# A nanobody against a DUF3291 domain-containing protein

The target is a DUF3291 domain-containing protein from Hyellaceae, and the sequence shown may be one domain of it. The binder is a 113-residue nanobody.

Target sequence: MIASTTKYTLKEIPAFLRFAILSLKSIYQAQNSNGLIAIKIRVRDFRTLTVWESMEDMKAFRNSQAHFKALQVSDRLGFNQTHTWHTEHIPNWSEAIARINEKLAGNSQT

Starting nanobody: DVQLVESGGGLVQPGGSLRLSCAASESIYDVYAMAWYRQGPGEQRELVAVIRVGGGSNYADSVKGRFTISRDNAKNMVYLLMSNLRPEDTAVYYCNRRGAHPWGQGTQVTVSS

A model of the two together, with the target as the first chain:
Amino acid sequence: MIASTTKYTLKEIPAFLRFAILSLKSIYQAQNSNGLIAIKIRVRDFRTLTVWESMEDMKAFRNSQAHFKALQVSDRLGFNQTHTWHTEHIPNWSEAIARINEKLAGNSQT
Amino acid sequence: DVQLVESGGGLVQPGGSLRLSCAASESIYDVYAMAWYRQGPGEQRELVAVIRVGGGSNYADSVKGRFTISRDNAKNMVYLLMSNLRPEDTAVYYCNRRGAHPWGQGTQVTVSS
């Protein structure tokens, strides 16, 4: 299984409503994507956790029209921090957050 | 962790029907894709049916048109309706989150005259 978690940070407060609308569209497409095992959303801190059967399935979603369009707009409104790893179990939020935080600490680039 | 308990197996004649049930210990609605697997004697566990998070379903070719996966979100239940059963459908059937641990004990289905 492949797990992917994302933390999004808004650059500007007025962008929040547009970010929310685009996020809902991307979530809806993910829910209907092939190979999705689990999707967890944490609105309070803009985190997403997805679990996929394969890397191929995850990449097909990431390259989908709705997700690609959401990424183009989200890069103008803020920035994403993403970590992807192989897993044998469905992670909880504590594990997912620990993994991305460890990656960011080890790769403090910029 | 989500605990999953399978039930509804039994002995049935060829051409018969069974409905398997899977009880989840907590809400699975809109979070997990759910699947049924089966394992025959001396065989590897094989995927039988999947219901996606968004509600679409996929089936193994060997059961397509005969089996139907569904779920009841209010009851945290997943079902497998098996119709036109054949001796080769004899197996232990498992409900699972698409290969993720933990696995349940399964429910035995035996198709014999």

All structures and binding effects described here are computational estimates that only experiment could confirm. Residues are numbered sequentially along each chain, not by an antibody scheme.

The starting design lies against a target strand and the loop and helix preceding it. In CDR1, V31 and A33 form backbone hydrogen bonds with target I39 and I37, respectively. V31 also touches target K40, while Y32 rests against target A38, K40 and I90. In CDR2, V53 contacts target Q31, L36 and I39, and G54 makes a backbone hydrogen bond with target Q31. In CDR3, R98 lies against target I37 and forms a salt bridge with target E53, while R97 and A100 reach target I90, and A100 also meets target M1.

Each variant is built on the current lead, initially this design, and compared with it. Substitutions always refer to the nanobody.

## 1. G56->K

The G56->K variant is predicted to bind more tightly than the starting design. The CDR2 glycine has no steady target contact, whereas lysine reaches N32 at the end of the target helix. Nearby, binder R52 gains a hydrogen bond to the backbone of target N32 and contacts with N32 and N34. The benefit may therefore come from both the longer side chain and a better seated loop. This variant becomes the current lead.

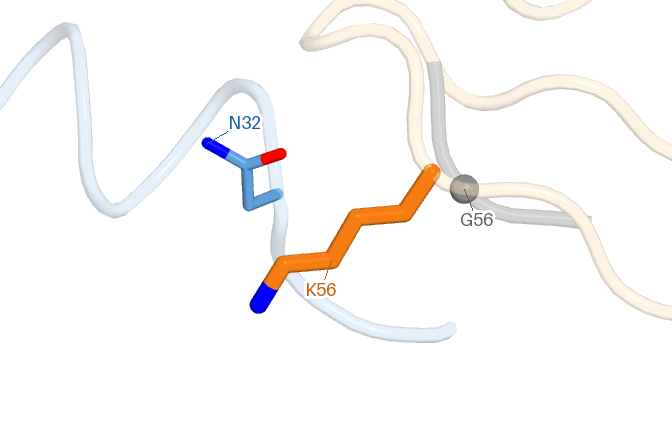
G56->K beside target N32, with the old side chain in gray, the new one in orange and target residues in blue. These views use one predicted model apiece and draw its polar contacts as dashes; a bond that most other predictions lack is treated as absent in the text.

## 2. V31->W

V31->W is strongly disfavored by the calculation. Valine pairs its backbone with target I39 and touches K40, but the tryptophan variant cannot be placed reliably on the target. A large ring may be hard to accommodate beside the strand in this binding arrangement.

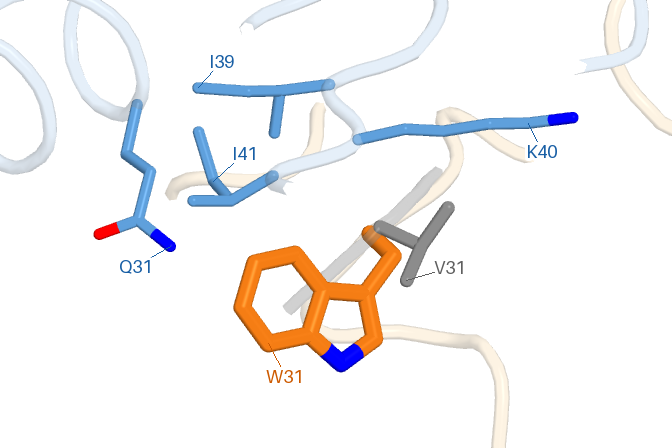
V31->W with target Q31, I39, K40 and I41.

## 3. R52->S/R98->Y

The double substitution R52->S/R98->Y is far inferior by the score, and its binding position is uncertain. Serine lacks the reach of R52 toward target N32 and N34, and tyrosine cannot reproduce the salt bridge between R98 and target E53. Either loss could matter, and this variant does not separate them.

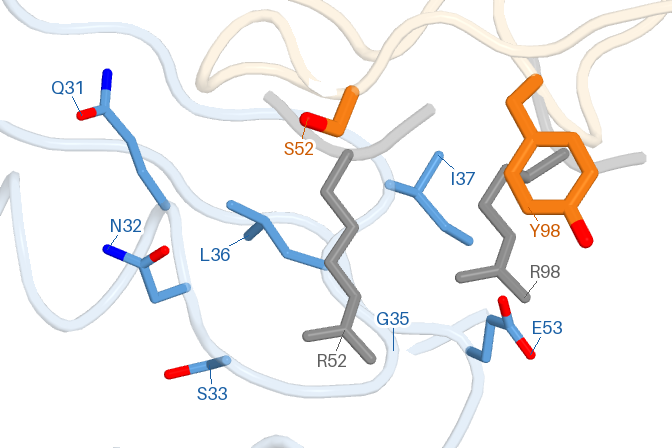
R52->S/R98->Y with target residues including N32, I37 and E53.

## 4. R52->Q/G54->I

With R52->Q/G54->I, the nanobody is predicted to bind much more weakly. No dependable complex emerges. Glutamine shortens and neutralizes the side chain that engages target N32 and N34, while isoleucine adds branched bulk where glycine bonds to the backbone of target Q31. The two effects cannot be told apart.

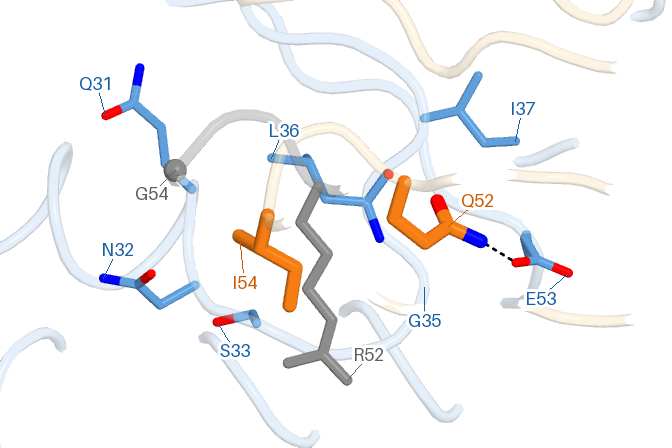
R52->Q/G54->I with target residues including Q31, N32 and S33.

## 5. V31->F

The calculation strongly disfavors V31->F. As with tryptophan, the model gives no trustworthy placement to succeed valine's contacts with target I39 and K40. Both results suggest that the current lead, as it sits, accommodates an aromatic ring here poorly.

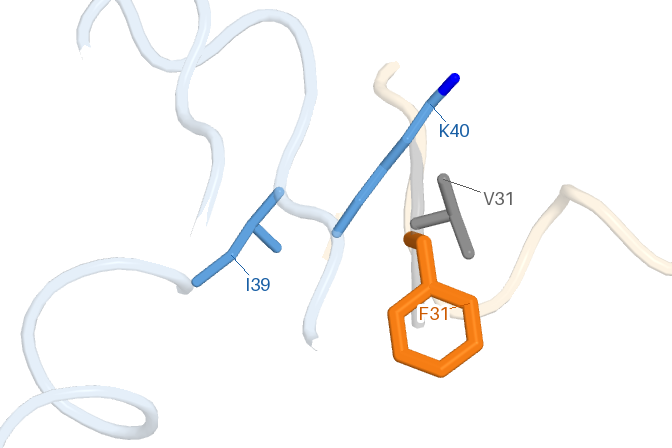
V31->F beside target I39 and K40.

## 6. Y32->F

Y32->F is predicted to bind far more weakly, and its docking is unresolved. The substitution removes only the hydroxyl from a ring that lies against target A38, K40 and I90. No hydrogen bond from that hydroxyl is seen, so the contacts do not explain the size of the loss.

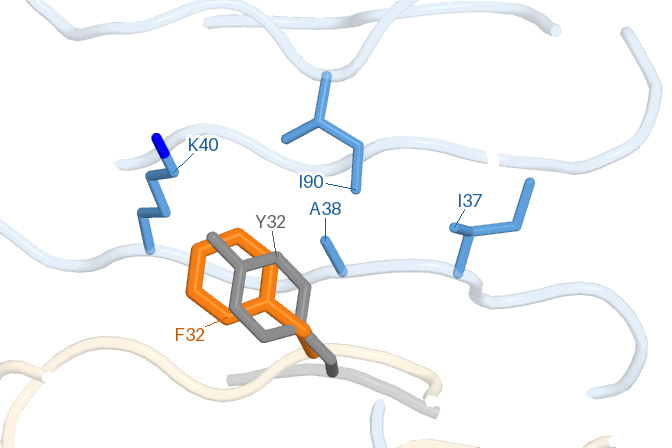
Y32->F with target I37, A38, K40 and I90.

## 7. V53->A

By the score, V53->A is far inferior. In the current lead, valine makes a backbone hydrogen bond with target Q31 and nestles among Q31, L36 and I39. Alanine yields no well-defined complex, plausibly because a lone methyl group leaves this largely nonpolar patch underfilled.

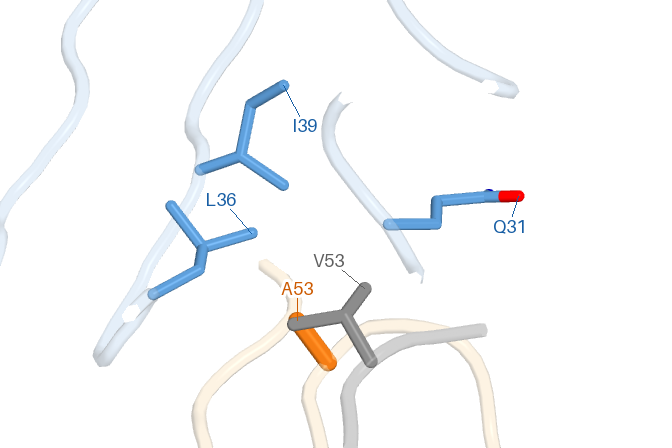
V53->A with target Q31, L36 and I39.

## 8. G54->L

G54->L is heavily disfavored by the calculation, with no reliable binding geometry. Glycine approaches target Q31 closely enough for a backbone hydrogen bond. A bulky hydrocarbon side chain may fit poorly at this polar helix end, a reading consistent with the earlier variant containing isoleucine.

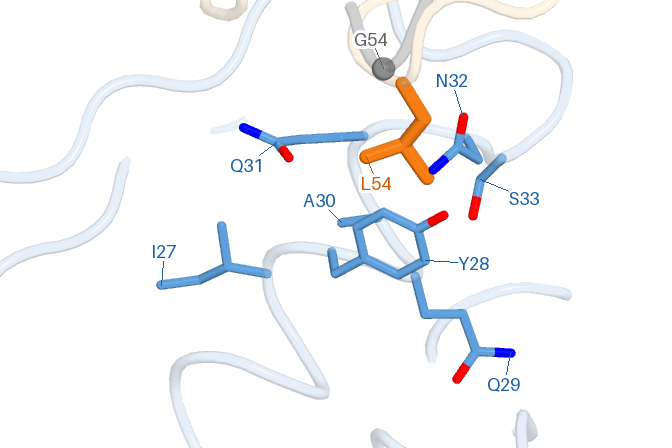
G54->L, laid onto the earlier design's pose, with target I27 through S33.

## 9. V53->T

The V53->T variant is predicted to bind much more weakly, and the model cannot settle its position. Threonine keeps valine's shape but exchanges a methyl for a hydroxyl. In this arrangement, where valine touches target L36 and I39 as well as Q31, the added polarity may be costly.

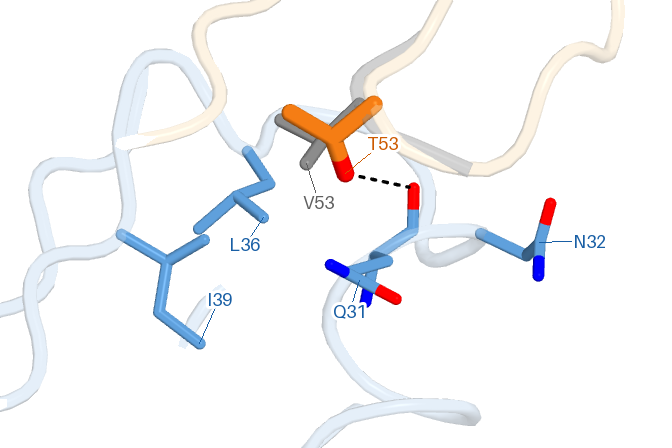
V53->T with target Q31, N32, L36 and I39.

## 10. V31->F/R52->Y

V31->F/R52->Y is superior by the score, and the nanobody shifts on the target. F31 keeps the backbone bond with target I39, and its packing moves from K40 to I39. Where R52 engaged target N32 and N34, Y52 lies along G35, L36, I37 and E53 and forms a hydrogen bond to E53.

The shift spreads through the interface. Binder D30 gains a backbone hydrogen bond to target Q31, and K56 gains a hydrogen bond to target N34. Binder V53 switches its backbone bond from target Q31 to L36 and leaves I39, while R97 loses target I90.

Because V31->F alone is strongly disfavored, its effect depends on its partner, perhaps because the shift makes room for the ring. R52->Y is not tested alone. Both substitutions pass into the current lead.

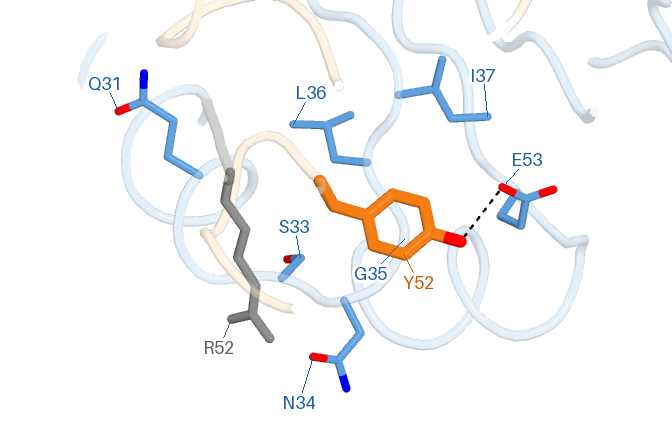
The R52->Y substitution with target residues including G35, L36, I37 and E53.

## 11. R98->F

Predicted binding is much weaker with R98->F. Arginine touches target M1 and I37 and forms the salt bridge with E53, whereas phenylalanine keeps only the I37 contact. The position appears to need charge as well as packing surface, which also fits the earlier variant carrying tyrosine here.

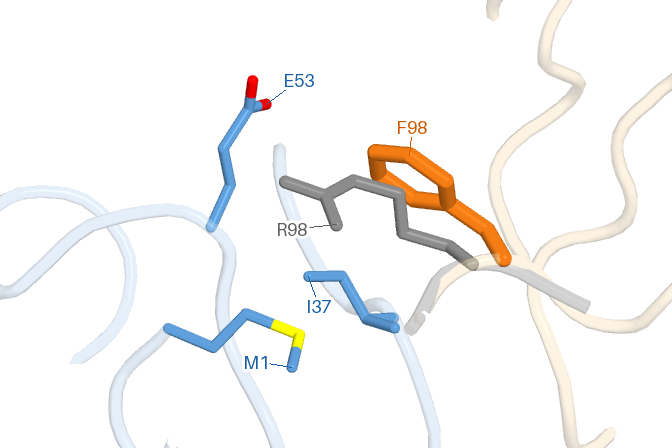
R98->F with target M1, I37 and E53.

## 12. G54->N

G54->N is strongly favored by the calculation. In the shifted arrangement, glycine only grazes target Q31 and S33. Asparagine makes a backbone hydrogen bond with Q31, rests against N32 and S33, and forms hydrogen bonds to the S33 backbone and to N34. Binder K56 gives up some packing against target N34.

A compact amide that can donate and accept hydrogen bonds seems well matched to this polar turn. Leucine and isoleucine offer no such groups, although they were tried before the shift. N54 joins the current lead.

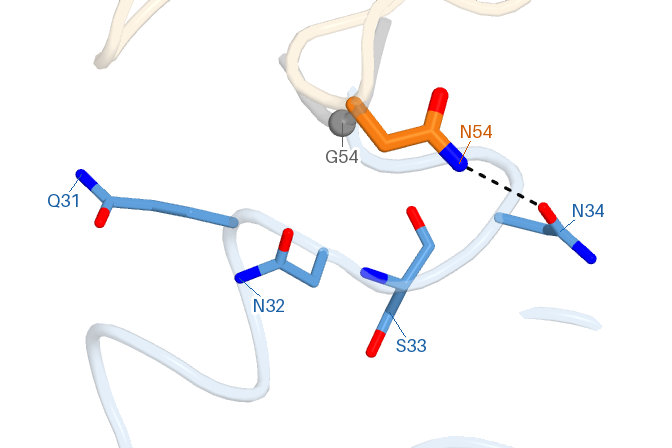
G54->N with target Q31, N32, S33 and N34.

## 13. Y52->N

The Y52->N variant is far inferior by the score. Tyrosine lies against target G35 and E53 and hydrogen-bonds to the latter, but asparagine makes only glancing contact with L36 and E53. Binder N54 also loses its backbone bond with target Q31. The shorter residue probably cannot span the gap and brace CDR2.

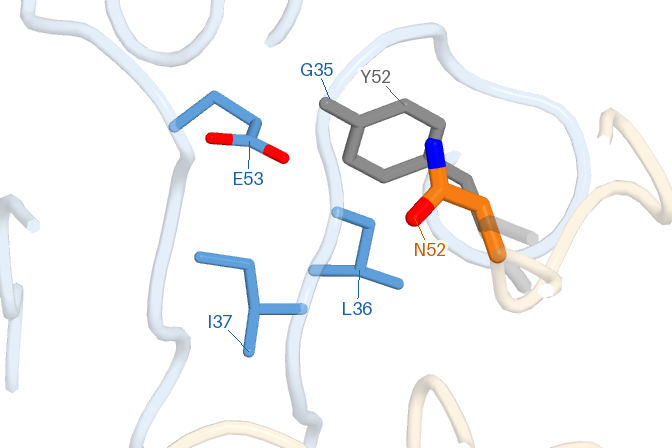
Y52->N with target G35, L36, I37 and E53.

## 14. V53->H

V53->H is predicted to bind far more weakly. Histidine touches target Q31 and L36 just as valine does, and binder N54 loses its packing against target S33. These small differences do not account for the result, though a flat polar ring may suit the space poorly.

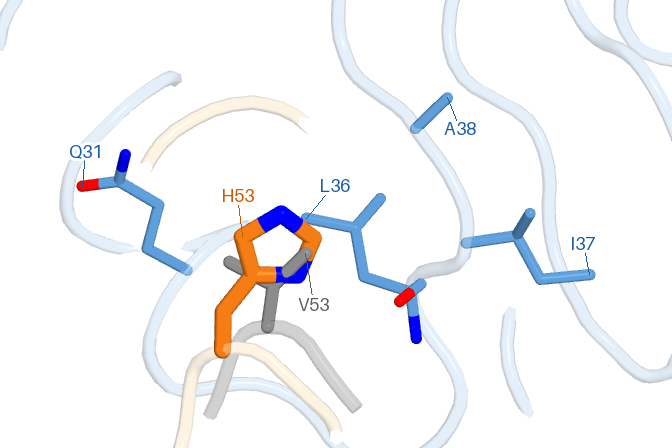
V53->H with target Q31, L36, I37 and A38.

## 15. F31->W

F31->W is about level with the current lead by the score. Tryptophan preserves both the backbone bond and the packing with target I39, and its larger ring adds no new partner. A residue strongly disfavored before the shift is thus tolerated after it. The current lead keeps F31.

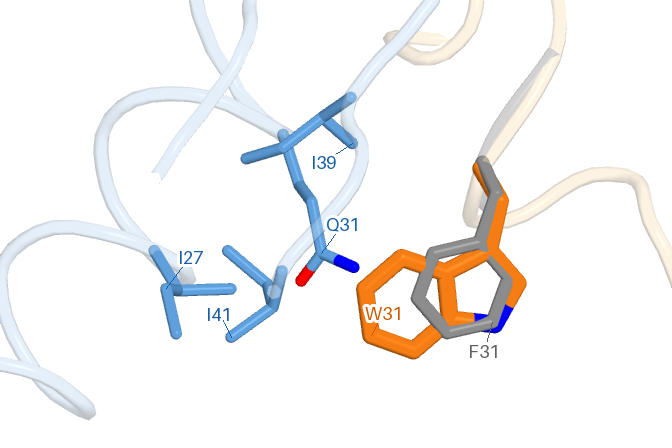
F31->W with target I27, Q31, I39 and I41.

## 16. Y52->G

The calculation strongly disfavors Y52->G and finds no convincing placement for it. Glycine removes the ring that meets target G35 and the hydroxyl available to target E53. Together with the asparagine result, this suggests that the shifted arrangement relies on tyrosine's size and reach.

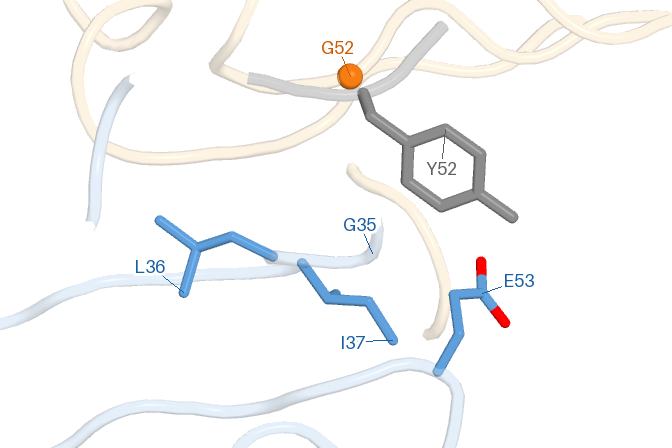
Y52->G with target G35, L36, I37 and E53.

## 17. V53->T

Made on the current lead, V53->T leaves predicted binding essentially unchanged. Threonine keeps contact with target Q31 and adds a hydrogen bond to its backbone, but loses L36, while binder N54 loses its packing against target S33. The new bond may offset these losses. Position 53 no longer touches target I39, which could explain why polarity costs less than it did earlier. Valine stays.

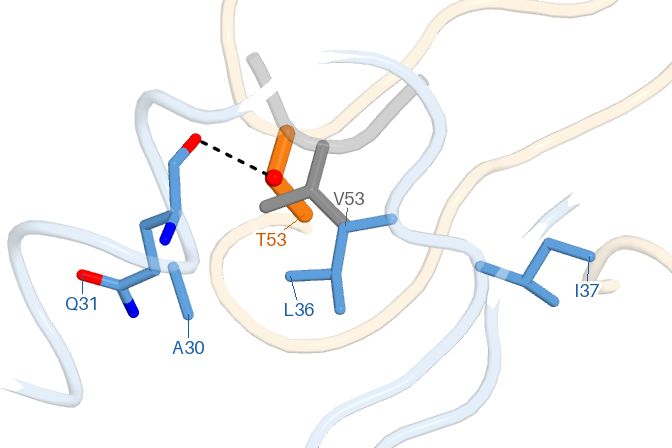
V53->T with target A30, Q31, L36 and I37.

## 18. V53->I

V53->I is neither favored nor disfavored to any clear degree. Isoleucine retains valine's contacts with target Q31 and L36 and extends to A38, while binder N54 again loses its packing against target S33. Since that loss also occurs in variants with unchanged scores, it is unlikely to explain the histidine result by itself. The current lead is retained.

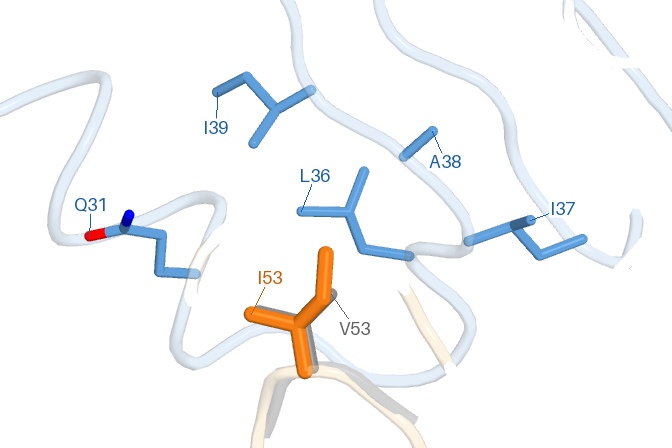
V53->I with target Q31, L36, I37, A38 and I39.

## The final design and what the target favors

The best design is variant 12, which carries V31->F/R52->Y/G54->N/G56->K. It is predicted to bind far more tightly than the starting design, and its interface is modelled with confidence.

Final nanobody: DVQLVESGGGLVQPGGSLRLSCAASESIYDFYAMAWYRQGPGEQRELVAVIYVNGKSNYADSVKGRFTISRDNAKNMVYLLMSNLRPEDTAVYYCNRRGAHPWGQGTQVTVSS

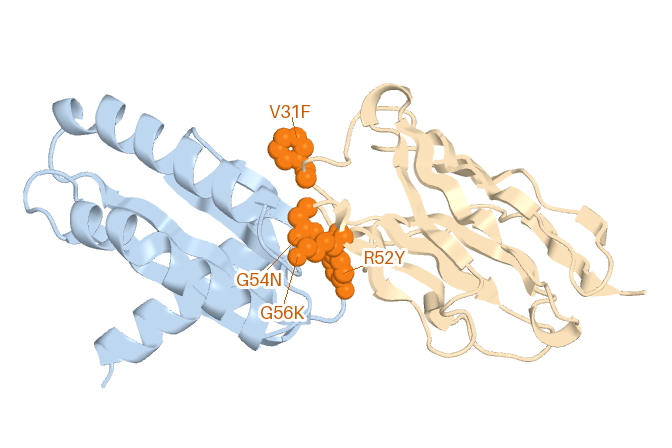
The final complex, with the target in pale blue, the nanobody in pale orange and the side chains that differ from the start as orange spheres.

The predictions favor a binder anchored through its backbone, with positions 31 and 33 bonded to target I39 and I37, supported by D30 at target Q31 and G99 at target I90. Binder Y32 covers target A38, K40 and I90, and even removing its hydroxyl is disfavored. Position 31 accepts phenylalanine or tryptophan in the shifted arrangement with Y52, but neither in the earlier one.

Around target E53, the calculation favors two partners: a tyrosine at binder position 52 for packing and a hydrogen bond, and an arginine at 98 for the salt bridge. The polar stretch from target Q31 to N34 is best served by asparagine at 54 and lysine at 56. Binder position 53 suits a compact branched residue, with valine, isoleucine and threonine about equal in the final arrangement.

The predictions argue against shrinking position 52, replacing R98 with an uncharged ring and placing histidine at 53. Alanine or threonine at 53 and bulky hydrocarbon at 54 are disfavored in the earlier arrangement. Since the same side chain can fare differently once the nanobody shifts, each preference is best applied to the geometry in which it is computed.